How does a helical binder hold on to a surface where greasy and polar groups lie side by side? That was the problem posed by the large ribosomal subunit protein uL18c from Gracilaria tenuistipitata var. liui. Its strands and a neighbouring helix offered hydrophobic side chains to cover, mixed with polar groups that are costly to bury without a partner.

Every structure and binding outcome here was computed, not measured.

The target sequence: MKKKIRGTKNRPRLCVFRSNKHIYAQIIDDTNNKIIATSSTLVILSEQNKKISNDCHAAHKIGQNIAQKSKALGIKKVIFDRQNKIYHGRIKALAEAVREEGIEF

The starting 89-residue minibinder: QNAFEMLEEVKRELGDKDVLASGLITELIEYFEQVGAAESDEPLKKLSRDALETIIDSLETALNAIRRRNRRARRRVRRLIRFFRRLLQ

The binder met the target mainly through its second and fourth helices. Each mutant was built on, and compared with, the best design so far, which I'll call the parent sequence.

## E27F

The binder's Glu27, on helix 2, lay against target Thr38, Ser39 and Leu42 and hydrogen-bonded to both the side chain and backbone of Ser40. If I had to sum up the prediction for E27F, it would be far worse. Phenylalanine kept the packing and added target Val43, but its ring could not replace the hydrogen bonds, which probably mattered more.

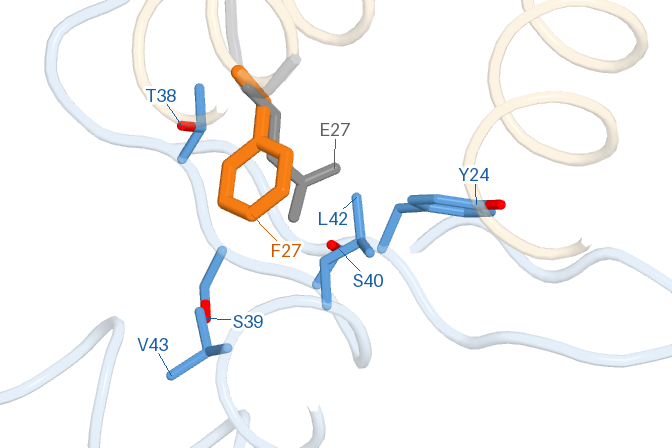
E27F, with the old side chain gray, the new one orange, and target residues including Thr38, Ser40 and Val43 blue. These views use one predicted model apiece and draw its polar contacts as dashes; a bond that most other predictions lack is treated as absent in the text.

## E27H/D50Q

This mutant changed Glu27 together with Asp50, which touched target Ile52 from helix 4. Assessed computationally, it underperformed the parent sequence. His27 hydrogen-bonded to target Thr38 and Ser40 but lost the Ser40 backbone, while Gln50 bonded to the Ile52 backbone. Either substitution could have been responsible.

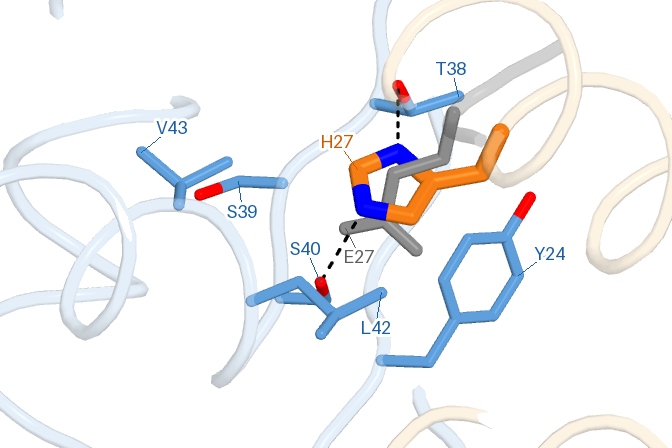
E27H beside target Tyr24, Thr38 and Ser40.

## E27T/Q34Y

Here Glu27 changed along with Gln34, a helix 2 residue that hydrogen-bonded to target Ser46. The model said the pair weakened the interface. Thr27 reached only target Thr38, and Tyr34 rested on Ser46, bonding to its backbone. Losing target Ser40 was a plausible cost, though the two effects could not be separated.

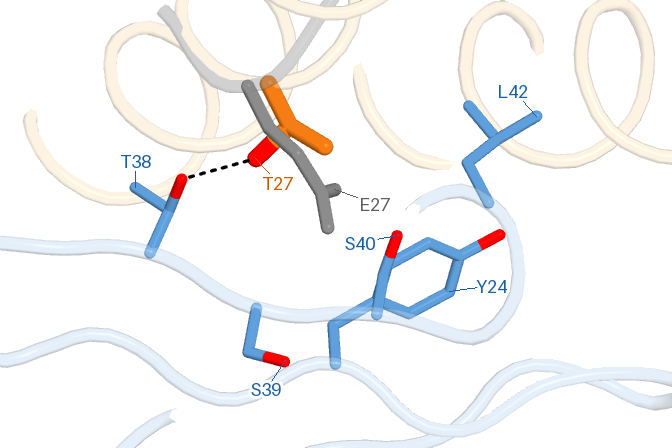
E27T near target Thr38, Ser39 and Ser40.

## V19E

Val19, on helix 2, nestled among target Ile28, Asn33 and Ile35. For V19E, predicted affinity was far lower than the parent's. Glutamate found the backbone of target Lys34 but left both isoleucines, suggesting that a charge suited this greasy patch poorly.

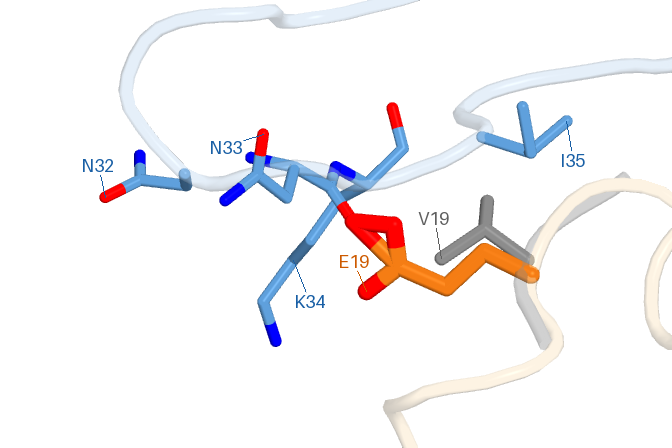
V19E near target Asn33, Lys34 and Ile35, with the old binder laid onto the new pose.

## D16N

Asp16, in a binder loop, leaned on target Asn33. The D16N substitution enhanced predicted affinity, and this mutant became the parent sequence. Asparagine touched the same partner, so the contacts did not explain the gain; shedding the charge may have helped.

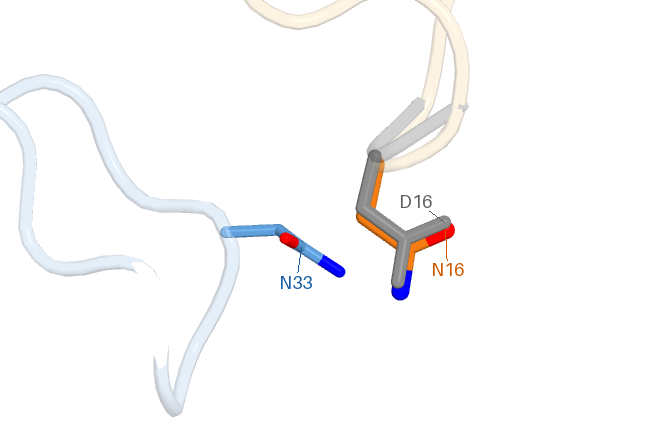
D16N next to target Asn33.

## L20R

Leu20, on helix 2, touched target Phe17 and hydrogen-bonded through its backbone to target Gln26. In a word, the prediction for L20R was neutral, and the parent stayed. Arginine kept both contacts and bonded to target Gln83. Its long hydrocarbon stem presumably stood in for leucine.

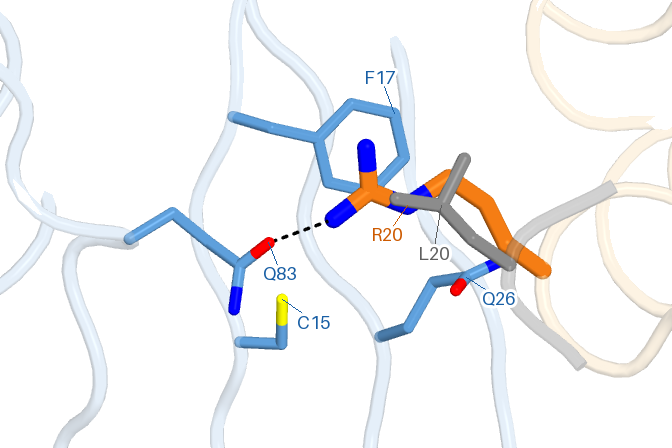
L20R among target Phe17, Gln26 and Gln83.

## S58T

Ser58, on helix 4, sat against target Tyr24 and made a backbone hydrogen bond to it. When modelled, S58T performed like the parent sequence and was not kept. Threonine also touched and bonded to Tyr24, as one might expect of so conservative a change.

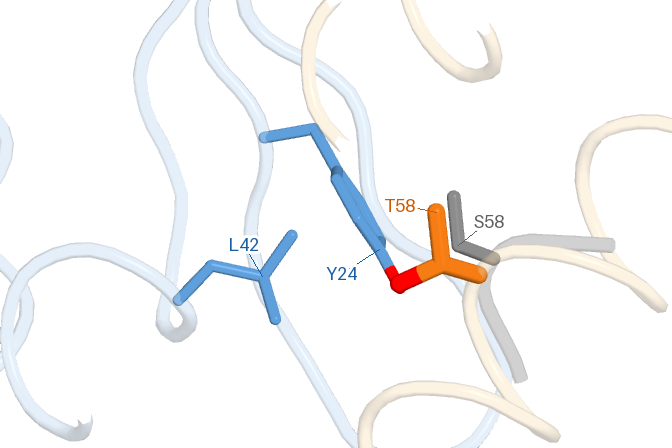
S58T beside target Tyr24 and Leu42.

## E27H

Now histidine alone replaced Glu27, the partner of target Ser40. According to the model, E27H weakened the interface. Histidine bonded to target Thr38 and Ser40, but again missed the Ser40 backbone. Being polar was apparently not enough here.

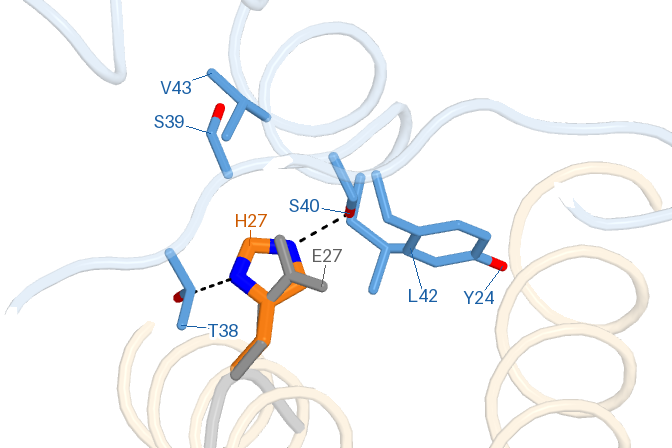
E27H facing target Thr38, Ser40 and Leu42.

## E27D

Next, the same glutamate, lying along target Thr38 to Ser40, was shortened by one carbon. Predicted affinity for E27D was similar to the parent's, and glutamate stayed. Aspartate bonded to the target's Ser40 side chain and touched Val43. Since it too lacked the backbone bond, I infer that the carboxylate itself was what counted.

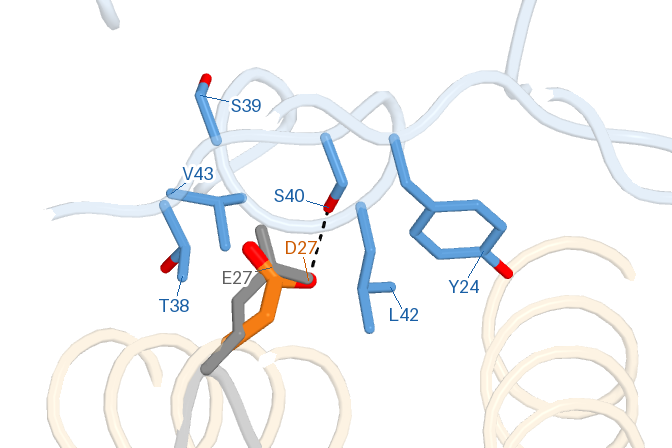
E27D near target Ser40 and Val43.

## L20Y

This mutant put a ring at Leu20, the neighbour of target Phe17 and Gln26. The L20Y substitution reduced predicted affinity. Tyrosine kept both partners, but binder Val19 lost target Ile28, and binder Leu24 lost Phe17. The rigid ring may have disturbed the surrounding fit.

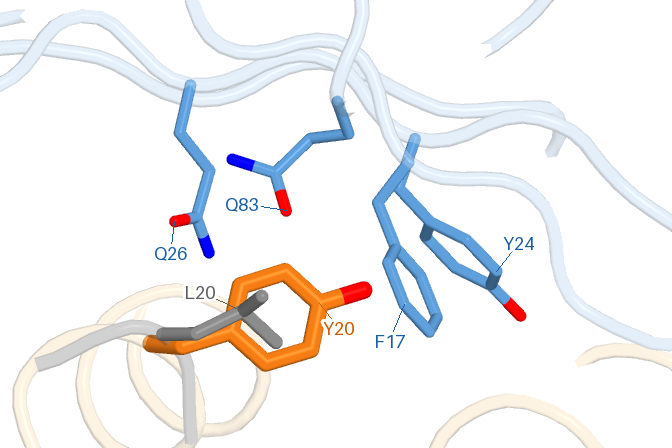
L20Y among target Phe17, Tyr24 and Gln26.

## E53D/A65F

Neither Glu53 nor Ala65, both on helix 4, made lasting contact with the target. My one-word summary of the E53D/A65F prediction would be better, and both substitutions entered the parent sequence. Asp53 formed a salt bridge with target Lys21 and a hydrogen bond with His22, while Phe65 reached target Phe17. Either could have helped by extending the interface.

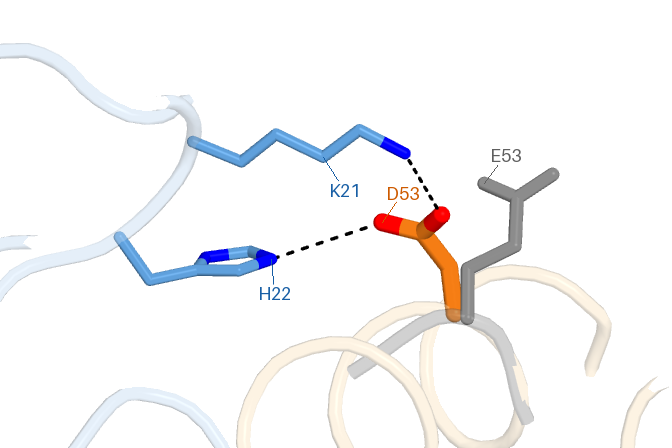
E53D beside target Lys21 and His22.

## T54V/F65A

On helix 4, Thr54 touched target Thr41 and Leu42, and Phe65 touched target Phe17. Assessed in the model, T54V/F65A matched the parent, which was retained. Val54 kept threonine's partners and added target His22, while Ala65 fell out of contact. Either the ring was dispensable or valine made up for its loss.

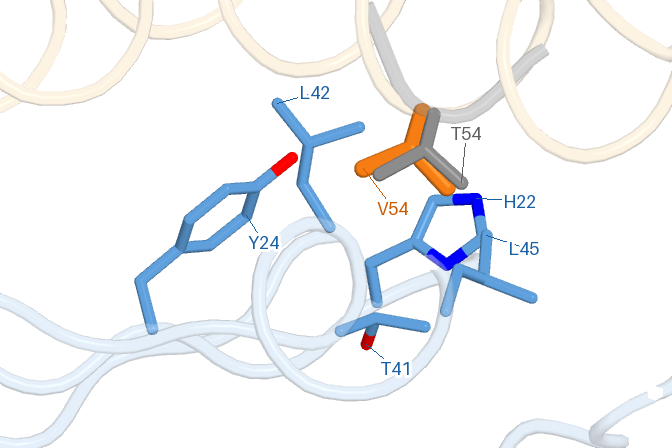
T54V among target His22, Thr41 and Leu42.

## G23H

Gly23, on helix 2, only grazed target Gln26, Ile35 and Thr38. The model said G23H weakened the interface severely. No reliable bound arrangement emerged, so there were no new contacts to read. Most likely the helix passed too close to the target to accommodate histidine.

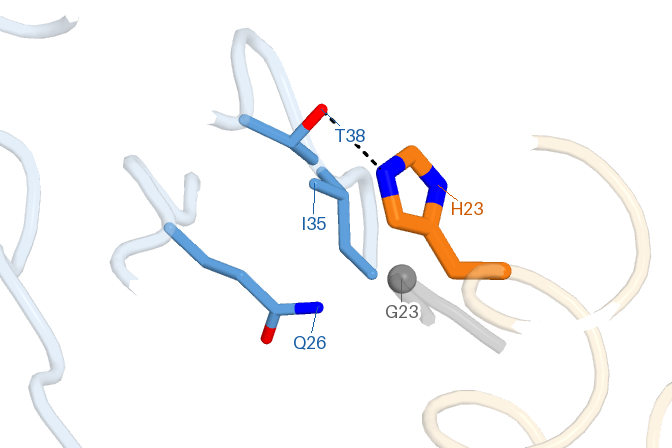
G23H with target Gln26, Ile35 and Thr38.

## L20R in a different background

In the current parent, Leu20 touched target Cys15 and kept its backbone bond to Gln26. Computed affinity for L20R was again similar, and leucine remained. Arginine reached target Phe17 and Gln83; the extra hydrogen bond perhaps only repaid the cost of shedding water.

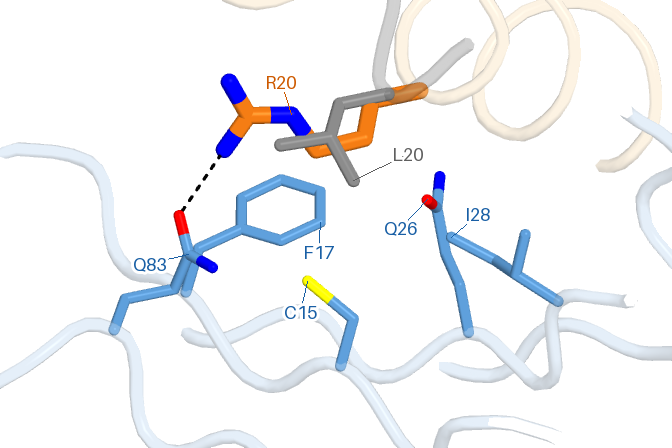
L20R near target Cys15, Phe17 and Gln83.

## S58A

This mutant removed the hydroxyl from Ser58, beside target Tyr24. The S58A substitution was neutral for predicted affinity and was not carried forward. Alanine preserved both the packing and the backbone bond, so the hydroxyl seemed unnecessary.

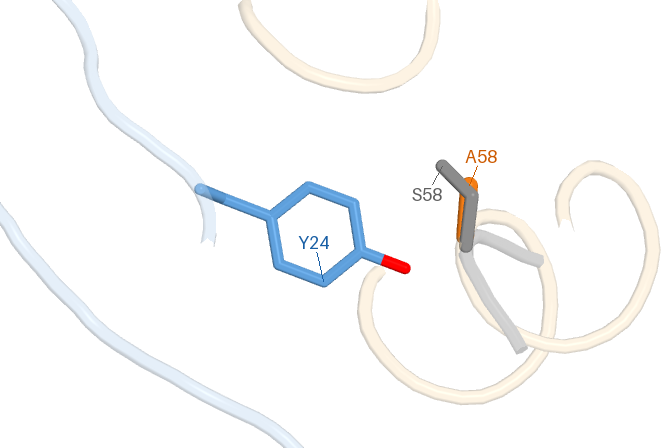
S58A against target Tyr24.

## D53E

Asp53, paired with target Lys21 and His22, went back to glutamate. Summed up in a word, the computed effect was neutral, and aspartate stayed. Both contacts vanished, suggesting that they contributed little, at least with Phe65 present on the binder.

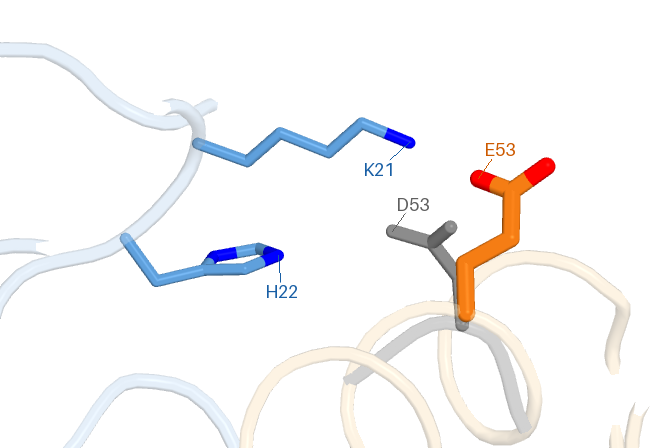
D53E near target Lys21 and His22.

## L20I

Leu20, still against target Cys15, was exchanged for its isomer. When modelled, L20I slightly outperformed the parent sequence and took its place. Isoleucine kept the backbone bond to target Gln26 and settled against Phe17. Its branching may have fitted that surface a little more snugly.

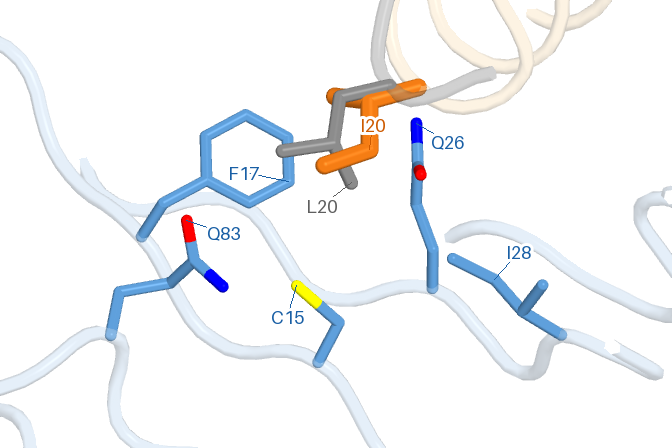
L20I among target Cys15, Phe17 and Gln26.

## Q34K

Lysine replaced the binder's Gln34, which hydrogen-bonded to target Ser46. The model said Q34K left the interface about as strong, and it was not adopted. Lysine merely brushed Ser46, so that bond was probably worth little.

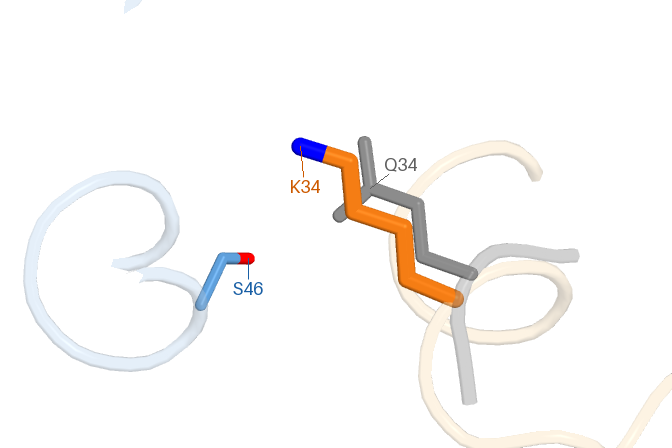
Q34K beside target Ser46.

## What this target wanted

The best design carried D16N/L20I/E53D/A65F and was predicted to bind far better than the start, with a confidently modelled interface.

Its sequence: QNAFEMLEEVKRELGNKDVIASGLITELIEYFEQVGAAESDEPLKKLSRDALDTIIDSLETALNFIRRRNRRARRRVRRLIRFFRRLLQ

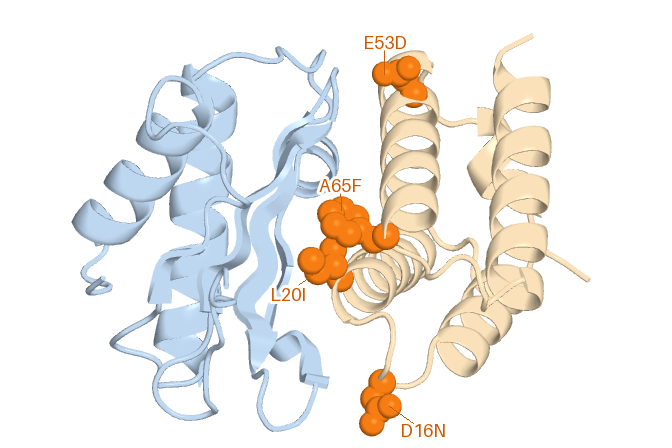
The final complex, with the target pale blue, the binder pale orange, and side chains that differ from the start as orange spheres.

On the binder's helix 2, the predictions favored a hydrophobic residue at 19 against target Ile28 and Ile35, glycine at 23, and a carboxylate at 27 facing target Ser40. Isoleucine narrowly led at 20, and asparagine beat aspartate at loop position 16. Binder Leu24, Tyr31, Asp57 and Thr61 also lined the interface but were never varied.

Helix 4 was more forgiving. Asp53 and Phe65 helped as a pair, though neither was shown to be essential, and serine, threonine or alanine served at 58. The changes to avoid, by these predictions, lay on helix 2: an acid at 19, tyrosine at 20, bulk at 23, and giving up the acid at 27.